Biochemist: What surface does this nanobody cover on its target, a CULT domain-containing protein from Terasakiella?

The target sequence is MPLDAQKDLSDKDELLLGKEKLFCASCGHWVTTNELKVSIKEAHDHTVFNPAGIVFNIGCFRDAPGCWATGTPSSDFSWFSGYHWRMALCEGCGKHMGWLFTGGEPFPAFYGLILKYLSETSNNDTKS

The starting nanobody, numbered sequentially along its chain, is QVQLVESGGGLVQAGGSLRLSCAASGFTDGVDVEAWYRQAPGKEREWVAAISVSDGSTRYADSVKGRFTISRDNAKNTVYLQMNSLKPEDTAVYYCNVLQVYGIDYFLDYWGQGTQVTVSA

Co-folded model of the target and the binder:
Amino acid sequence: MPLDAQKDLSDKDELLLGKEKLFCASCGHWVTTNELKVSIKEAHDHTVFNPAGIVFNIGCFRDAPGCWATGTPSSDFSWFSGYHWRMALCEGCGKHMGWLFTGGEPFPAFYGLILKYLSETSNNDTKS
Amino acid sequence: QVQLVESGGGLVQAGGSLRLSCAASGFTDGVDVEAWYRQAPGKEREWVAAISVSDGSTRYADSVKGRFTISRDNAKNTVYLQMNSLKPEDTAVYYCNVLQVYGIDYFLDYWGQGTQVTVSA
Repeated sequence: MPLDAQKDLSDKDELLLGKEKLFCASCGHWVTTNELKVSIKEAHDHTVFNPAGIVFNIGCFRDAPGCWATGTPSSDFSWFSGYHWRMALCEGCGKHMGWLFTGGEPFPAFYGLILKYLSETSNNDTKS
Repeated sequence: QVQLVESGGGLVQAGGSLRLSCAASGFTDGVDVEAWYRQAPGKEREWVAAISVSDGSTRYADSVKGRFTISRDNAKNTVYLQMNSLKPEDTAVYYCNVLQVYGIDYFLDYWGQGTQVTVSA
């Protein structure tokens, strides 16, 4: 199964079934897949707030191979009790995509990705 | 108070090398990620390389992998970009960027003034 933003358009009306791949909406880098979705605290989708009141809609994934998790794990203001967070950046363009949460249960690690920064297409429809 | 000072830019022939430096001062807390971006005329600023202060891990844009190396001198709060095998396409103003993380989504970006790199054919 090819993974390619520049794929030949013989499959143009049959995009990869949308159920598999999710890309960075800014640069088209492959980030994760729908098969990696996981429920954390009884939901995949969460609406969360930072201390300044900014709202994020995040989705939980068991893994995000296209992200670089960096920084020292912190529990400060963690949205998921028992977890520490690190920021997760797109490996293709450095955009902040969400967070890696570690050290909790039942999943020792998962990514909370900002859903509006994910796309089911790789931006290859521009052809330019 | 907070200052990022880039240096090391200049004019170089294709195939040559330059080393950029970014000296960071005025930070009362530690920094978390240091990065280089570049902006060519008429284009958007693009990410080039980044280094995590906490664990030393690095990441590179595909266009520079194998040619550029980011590194950091922790004692001097200085980050370097070693640029080898330069191409005319690398011509841009290069900006140092520092990211501080204060909370789960409270990040502060700081930017330097930029240093010009010009690669002649």

Structural biologist: It covers a patch of strands and loops rich in aromatic side chains. The binder's CDR3 lies against the target's F77, W79, W85, M87 and W99. CDR2 meets target W68 and the loop at T70 and G71, where its R59 also forms a salt bridge with target E91. Framework W47 rests on the target loop from E91 to G94. All the structures and binding effects here are computed, not measured.

Biochemist: Is binding lost with V33L+I104V+D105L in the binder?

Structural biologist: Yes, predicted binding declines. In the starting design, our baseline, V33 touches target W68, I104 sits among the target's aromatic rings, and D105 hydrogen-bonds through its backbone to target N50. The candidate cannot be placed reliably, so its contacts are unknown and no single replacement can be blamed.

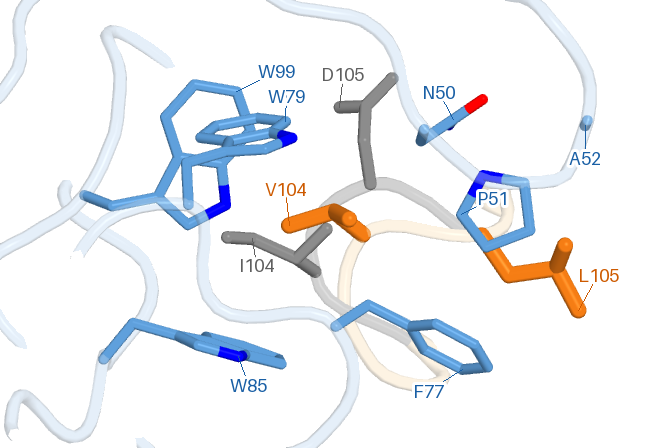
I104V and D105L near target N50, F77, W79, W85 and W99, with old side chains gray, new ones orange and target residues blue. Dashes in these pictures mark polar contacts in a single prediction; the text follows the consensus of the predictions, so the two can differ.

Biochemist: How should the L99R variant rank against the baseline?

Structural biologist: Above it in predicted binding, so it becomes the baseline. The CDR3 leucine rests on target M87, whereas arginine only grazes M87, L89, G94 and H96. Elsewhere, binder S52 loses its hydrogen bond to target T70, while D32 in CDR1 gains bonds to T70 and the G71 backbone. The benefit may therefore be indirect.

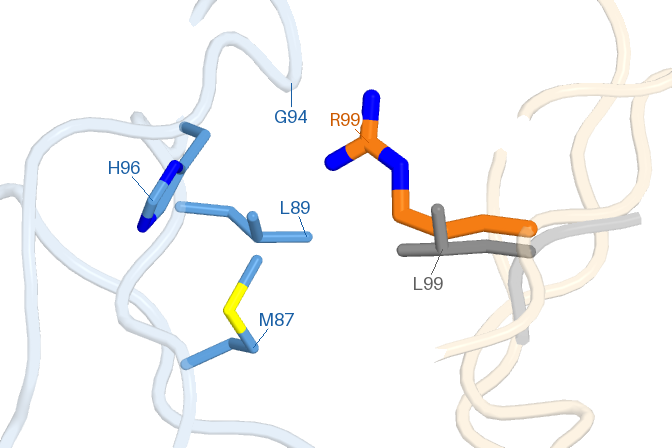
L99R beside target M87, L89, G94 and H96.

Biochemist: What happens to affinity when S54A is introduced?

Structural biologist: Predicted affinity holds steady, and the baseline stays. Alanine keeps this CDR2 position against target G71 but has no hydroxyl to bond with its backbone. Binder S52 picks up a bond to that backbone, which may compensate.

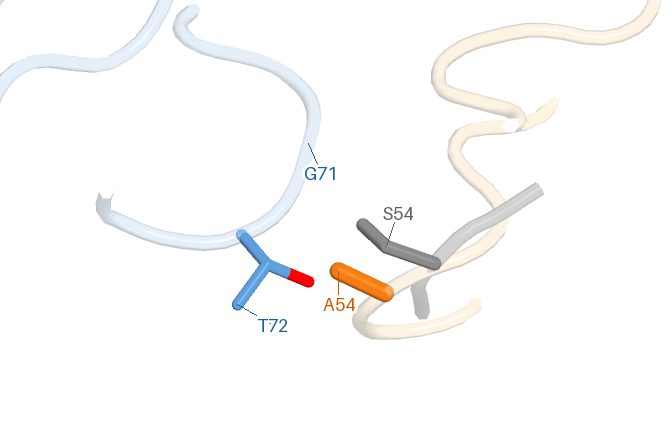
S54A beside target G71 and T72.

Biochemist: Does V101D make the binder stickier?

Structural biologist: No, it is predicted to be far less sticky, so valine stays. Both side chains lie against target W85, but aspartate puts a charge by a nonpolar ring, where shedding water is probably costly. Binder R99 settles onto target M87, while D32 loses its hold on target T70 and G71.

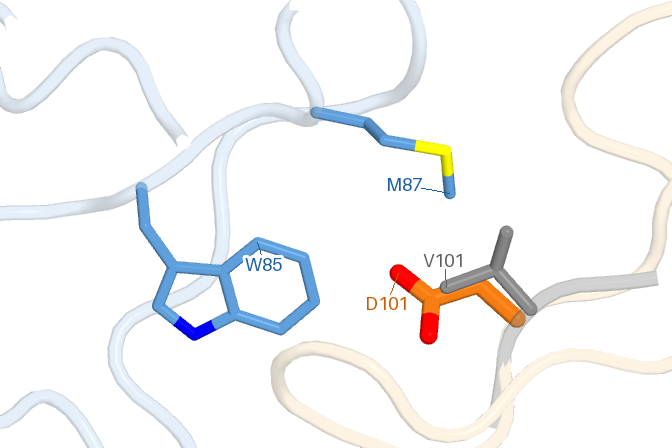
V101D beside target W85 and M87.

Biochemist: Is binding lost with G103S?

Structural biologist: No, predicted binding is preserved, though without a gain the baseline stands. Glycine at this CDR3 position just brushes target W85. Serine reaches target F77, while binder D105 loses contact with target W99, and the changes may cancel.

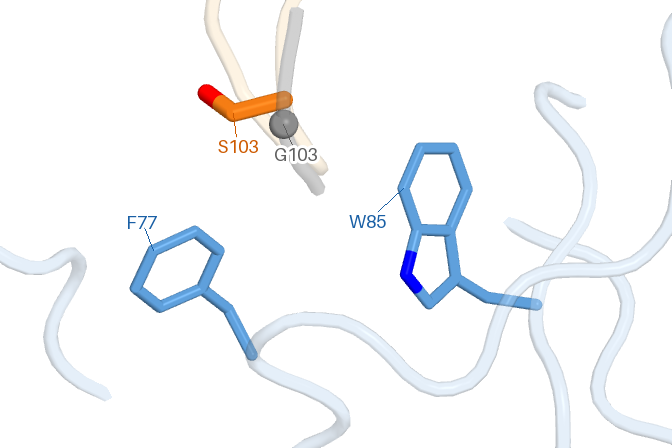
G103S near target F77 and W85.

Biochemist: Where does I51V+S57L+F107L rank?

Structural biologist: Far below the baseline in predicted binding, and it is dropped. In CDR2, I51 skims target W68 and S57 hydrogen-bonds to it, which a leucine side chain cannot do. In CDR3, F107 covers target M87 and H96. Losing the hydroxyl or the ring could hurt, but there is no dependable model of this complex to check.

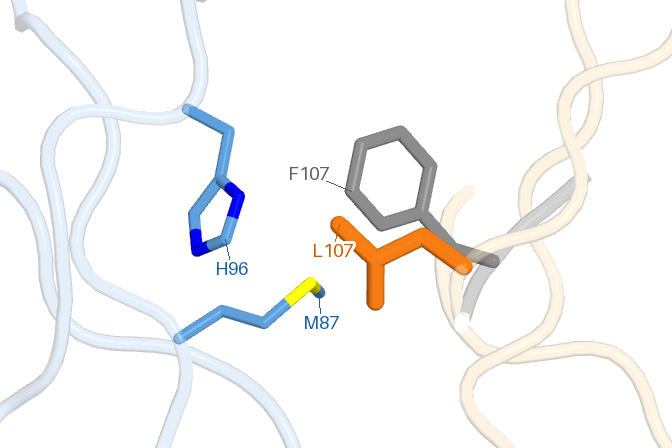
F107L near target M87 and H96.

Biochemist: What happens to affinity with A50W+R99Q?

Structural biologist: Predicted affinity falls sharply, so neither replacement is kept. The binder's small A50 fits against target W68, and R99 lightly contacts the surface around target M87. Tryptophan may be too bulky there, but the candidate's position on the target is uncertain, and the glutamine could also contribute.

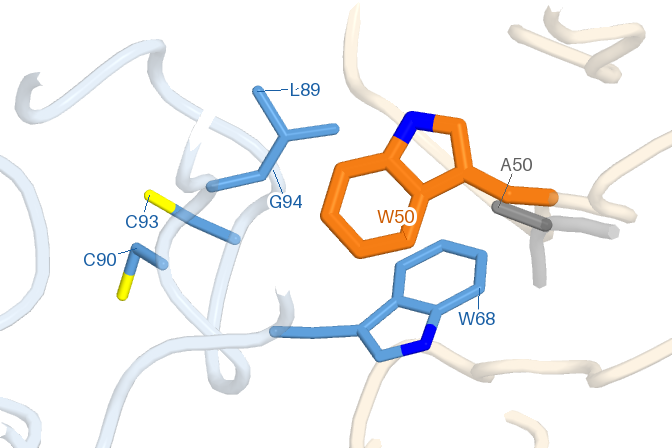
A50W near target W68, L89, C90, C93 and G94.

Biochemist: Does G103S+D105S make it stickier?

Structural biologist: Yes, stickier in the prediction, and both enter the baseline. S103 again reaches target F77. D105 hydrogen-bonds to target N50 and lies against F56 and W99. Serine keeps N50 and F56, gives up W99, and adds a bond from its own backbone to N50. Since G103S alone makes little difference, the gain points to D105S or the pairing. A small, uncharged polar group may suit these aromatic surroundings better.

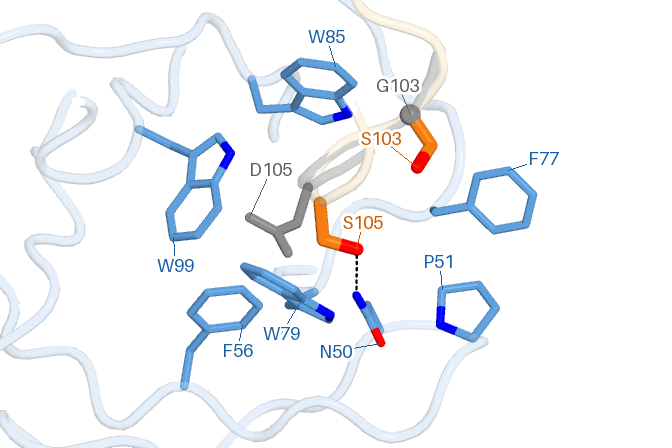
D105S and G103S near target N50, F56, F77 and W99.

Biochemist: Is binding lost with I104P?

Structural biologist: Yes, predicted binding declines, and the baseline is unchanged. Proline keeps isoleucine's contacts with target F77, W79, W85 and W99, including the backbone hydrogen bond to W99, but falls short of target F101. Binder F107 also leaves target H96. Those losses may outweigh a new bond from binder S52 to target G71.

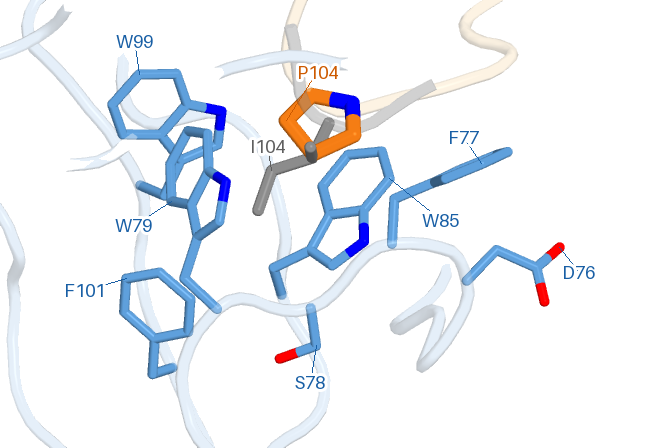
I104P among target F77, W79, W85, W99 and F101.

Biochemist: How does S54L+I104M+S105M rank?

Structural biologist: Below the baseline in predicted binding, so it is set aside. L54 touches target G71 and T72 but loses serine's hydrogen bond. M104 leaves the tryptophans for target P51 and F77, while M105 moves in against target W79, W99 and F101. CDR3 seems to shift, giving up its bonds to target N50 and W99, though the replacements' separate effects are unknown.

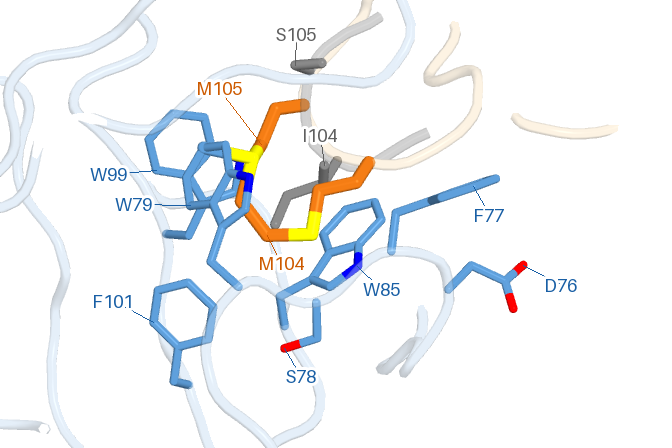
I104M and S105M near target F77, W79, W85, W99 and F101.

Biochemist: What does A50S+V101R+I104V do to affinity?

Structural biologist: Predicted affinity falls, and none is kept. Binder S50 still meets target W68, and R101 stays against target W85 while adding a bond to the T72 backbone. However, the shorter V104 loses target W99 and F101, and binder D32 lets go of target T70 and G71. New contacts, including binder Y106 with target A52, apparently don't compensate.

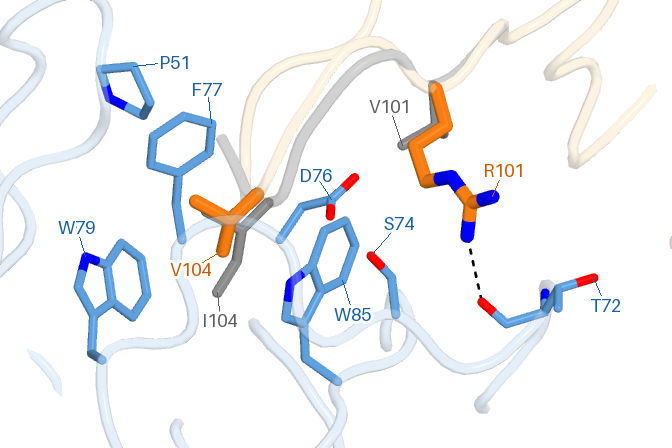
I104V and V101R near target T72, F77, W79 and W85.

Biochemist: Is the binder stickier with S103R+S105A+F107S?

Structural biologist: No, it is modelled as less sticky, so the baseline stays. R103 keeps target F77 and adds P51. A105 retains the backbone bond to target N50 but has no hydroxyl to offer. S107 loses phenylalanine's contacts with target M87 and H96, and binder D32 again disengages. Any of these changes could matter.

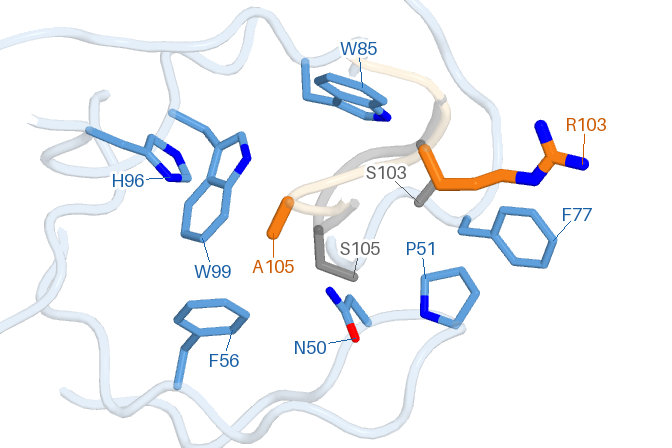
S105A and S103R near target N50, P51, F56, F77 and W99.

Biochemist: Is binding lost with Y102F?

Structural biologist: Yes, predicted binding declines, and the candidate is dropped. Neither ring makes lasting contact with the target from this CDR3 position, so local contacts don't explain it. Binder D32 loses target T70 and G71, which suggests an indirect effect.

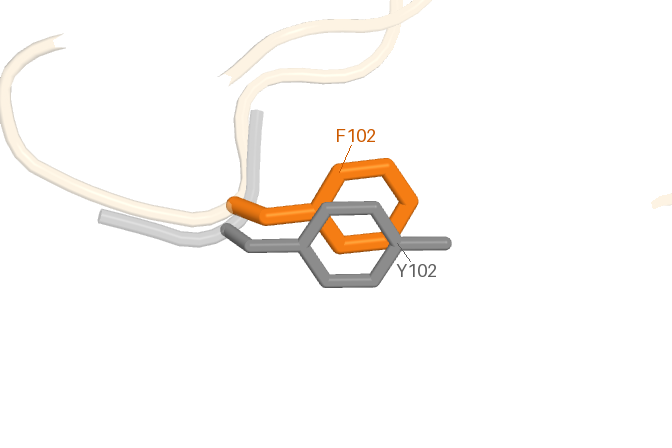
Y102F, with no target residue close enough to be drawn.

Biochemist: Where should D32G rank?

Structural biologist: Below the baseline in predicted binding, so aspartate stays. Glycine has no side chain to bond with target T70 or the G71 backbone, and scarcely reaches T70. Binder S52 takes up a bond to T70 and R99 meets target M87, apparently without making up the loss. This single replacement supports a role for D32's bonds, though added flexibility could also count.

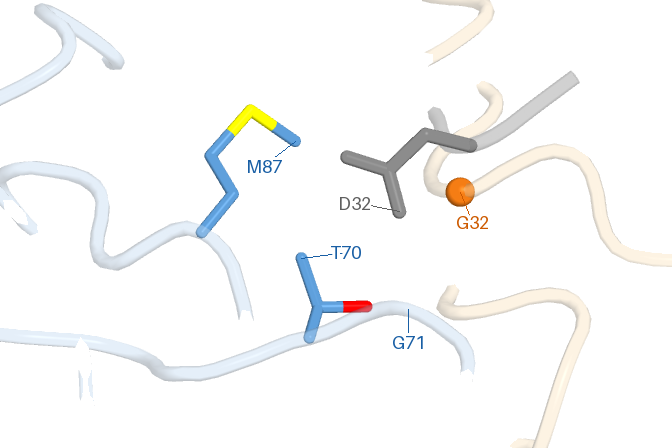
D32G near target T70, G71 and M87.

Biochemist: What happens to affinity with V33T+Y102F+I104P?

Structural biologist: Predicted affinity rises, and all three join the baseline. T33 in CDR1 rests against target T70, as the valine does in the preceding baseline. F102 now brushes target F77 and W85. P104 again loses target F101 but keeps the other aromatic contacts and the backbone bond to W99. Binder D32 stays engaged, and S52 gains a bond to target G71.

Y102F and I104P each lower predicted binding alone, so the gain comes from V33T or from the replacements acting together. The contacts don't settle which.

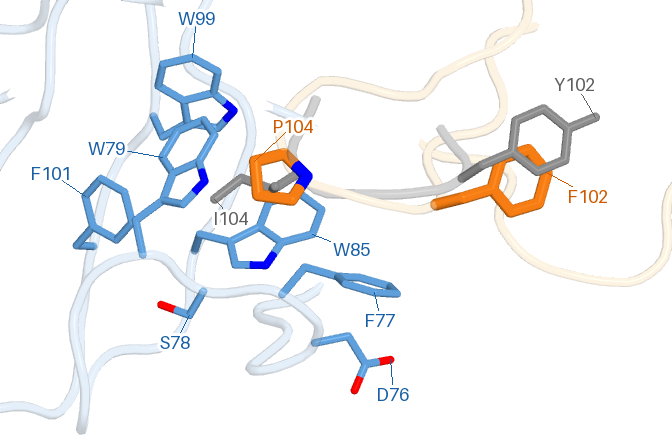
I104P and Y102F near target F77, W79, W85, W99 and F101.

Biochemist: Does D32E make it stickier?

Structural biologist: No, it is predicted to be less sticky, and aspartate stays. Glutamate keeps the charge and touches target G71, but loses the hydrogen bonds to T70 and G71, even as binder R99 meets target M87. With glycine also faring worse, aspartate's particular reach seems to matter more than charge alone.

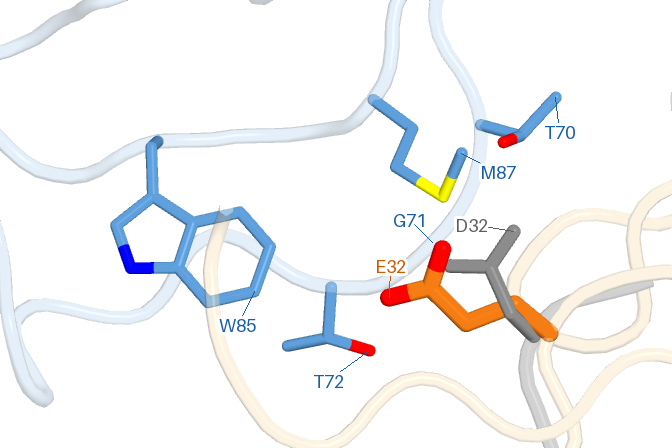
D32E near target T70, G71, T72, W85 and M87.

Biochemist: Which design comes out best overall?

Structural biologist: The one carrying V33T+L99R+Y102F+G103S+I104P+D105S. Its predicted binding is far better than the starting design's, although the modelled interface is only moderately confident.

Its sequence is QVQLVESGGGLVQAGGSLRLSCAASGFTDGVDTEAWYRQAPGKEREWVAAISVSDGSTRYADSVKGRFTISRDNAKNTVYLQMNSLKPEDTAVYYCNVRQVFSPSYFLDYWGQGTQVTVSA

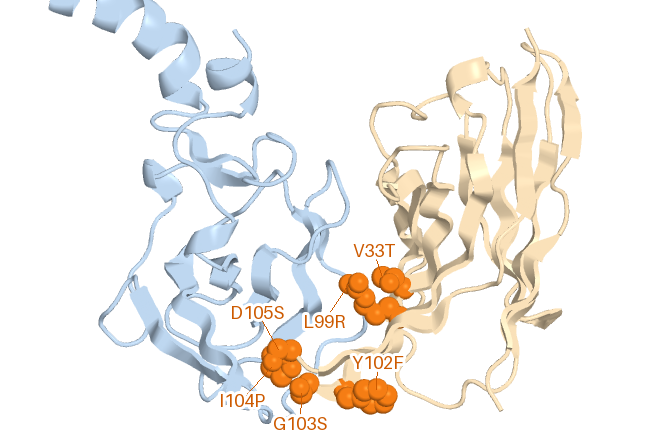
The whole final complex, with the target pale blue, the binder pale orange and the side chains that differ from the start as orange spheres.

Biochemist: So what does this target want from a binder?

Structural biologist: The predictions favor nonpolar contact with its aromatic patch and short polar side chains around it. Binder position 104 sits among target F77, W79, W85 and W99, with a backbone bond to W99. Isoleucine serves there, while proline is favored only alongside T33 and F102. Valine suits binder position 101 against target W85, and serine at 105, paired with S103, suits target N50. Binder F107 covers target M87, and arginine is preferred to leucine at binder position 99, perhaps indirectly.

At the target's T70 and G71 loop, the predictions favor aspartate at binder position 32, with S52 and S54 alongside, although 54 tolerates alanine. Binder A50 and S57 meet target W68. Binder W47 and R59 hold the target's E91 loop, but are never varied.

The predictions argue against aspartate at binder position 101, against glycine or glutamate at 32, and against changes that pull D32 off its loop. Bulk at binder position 50, methionines at 104 and 105, and removal of the S57 hydroxyl or F107 ring are also suspect, though that evidence comes only from combined replacements.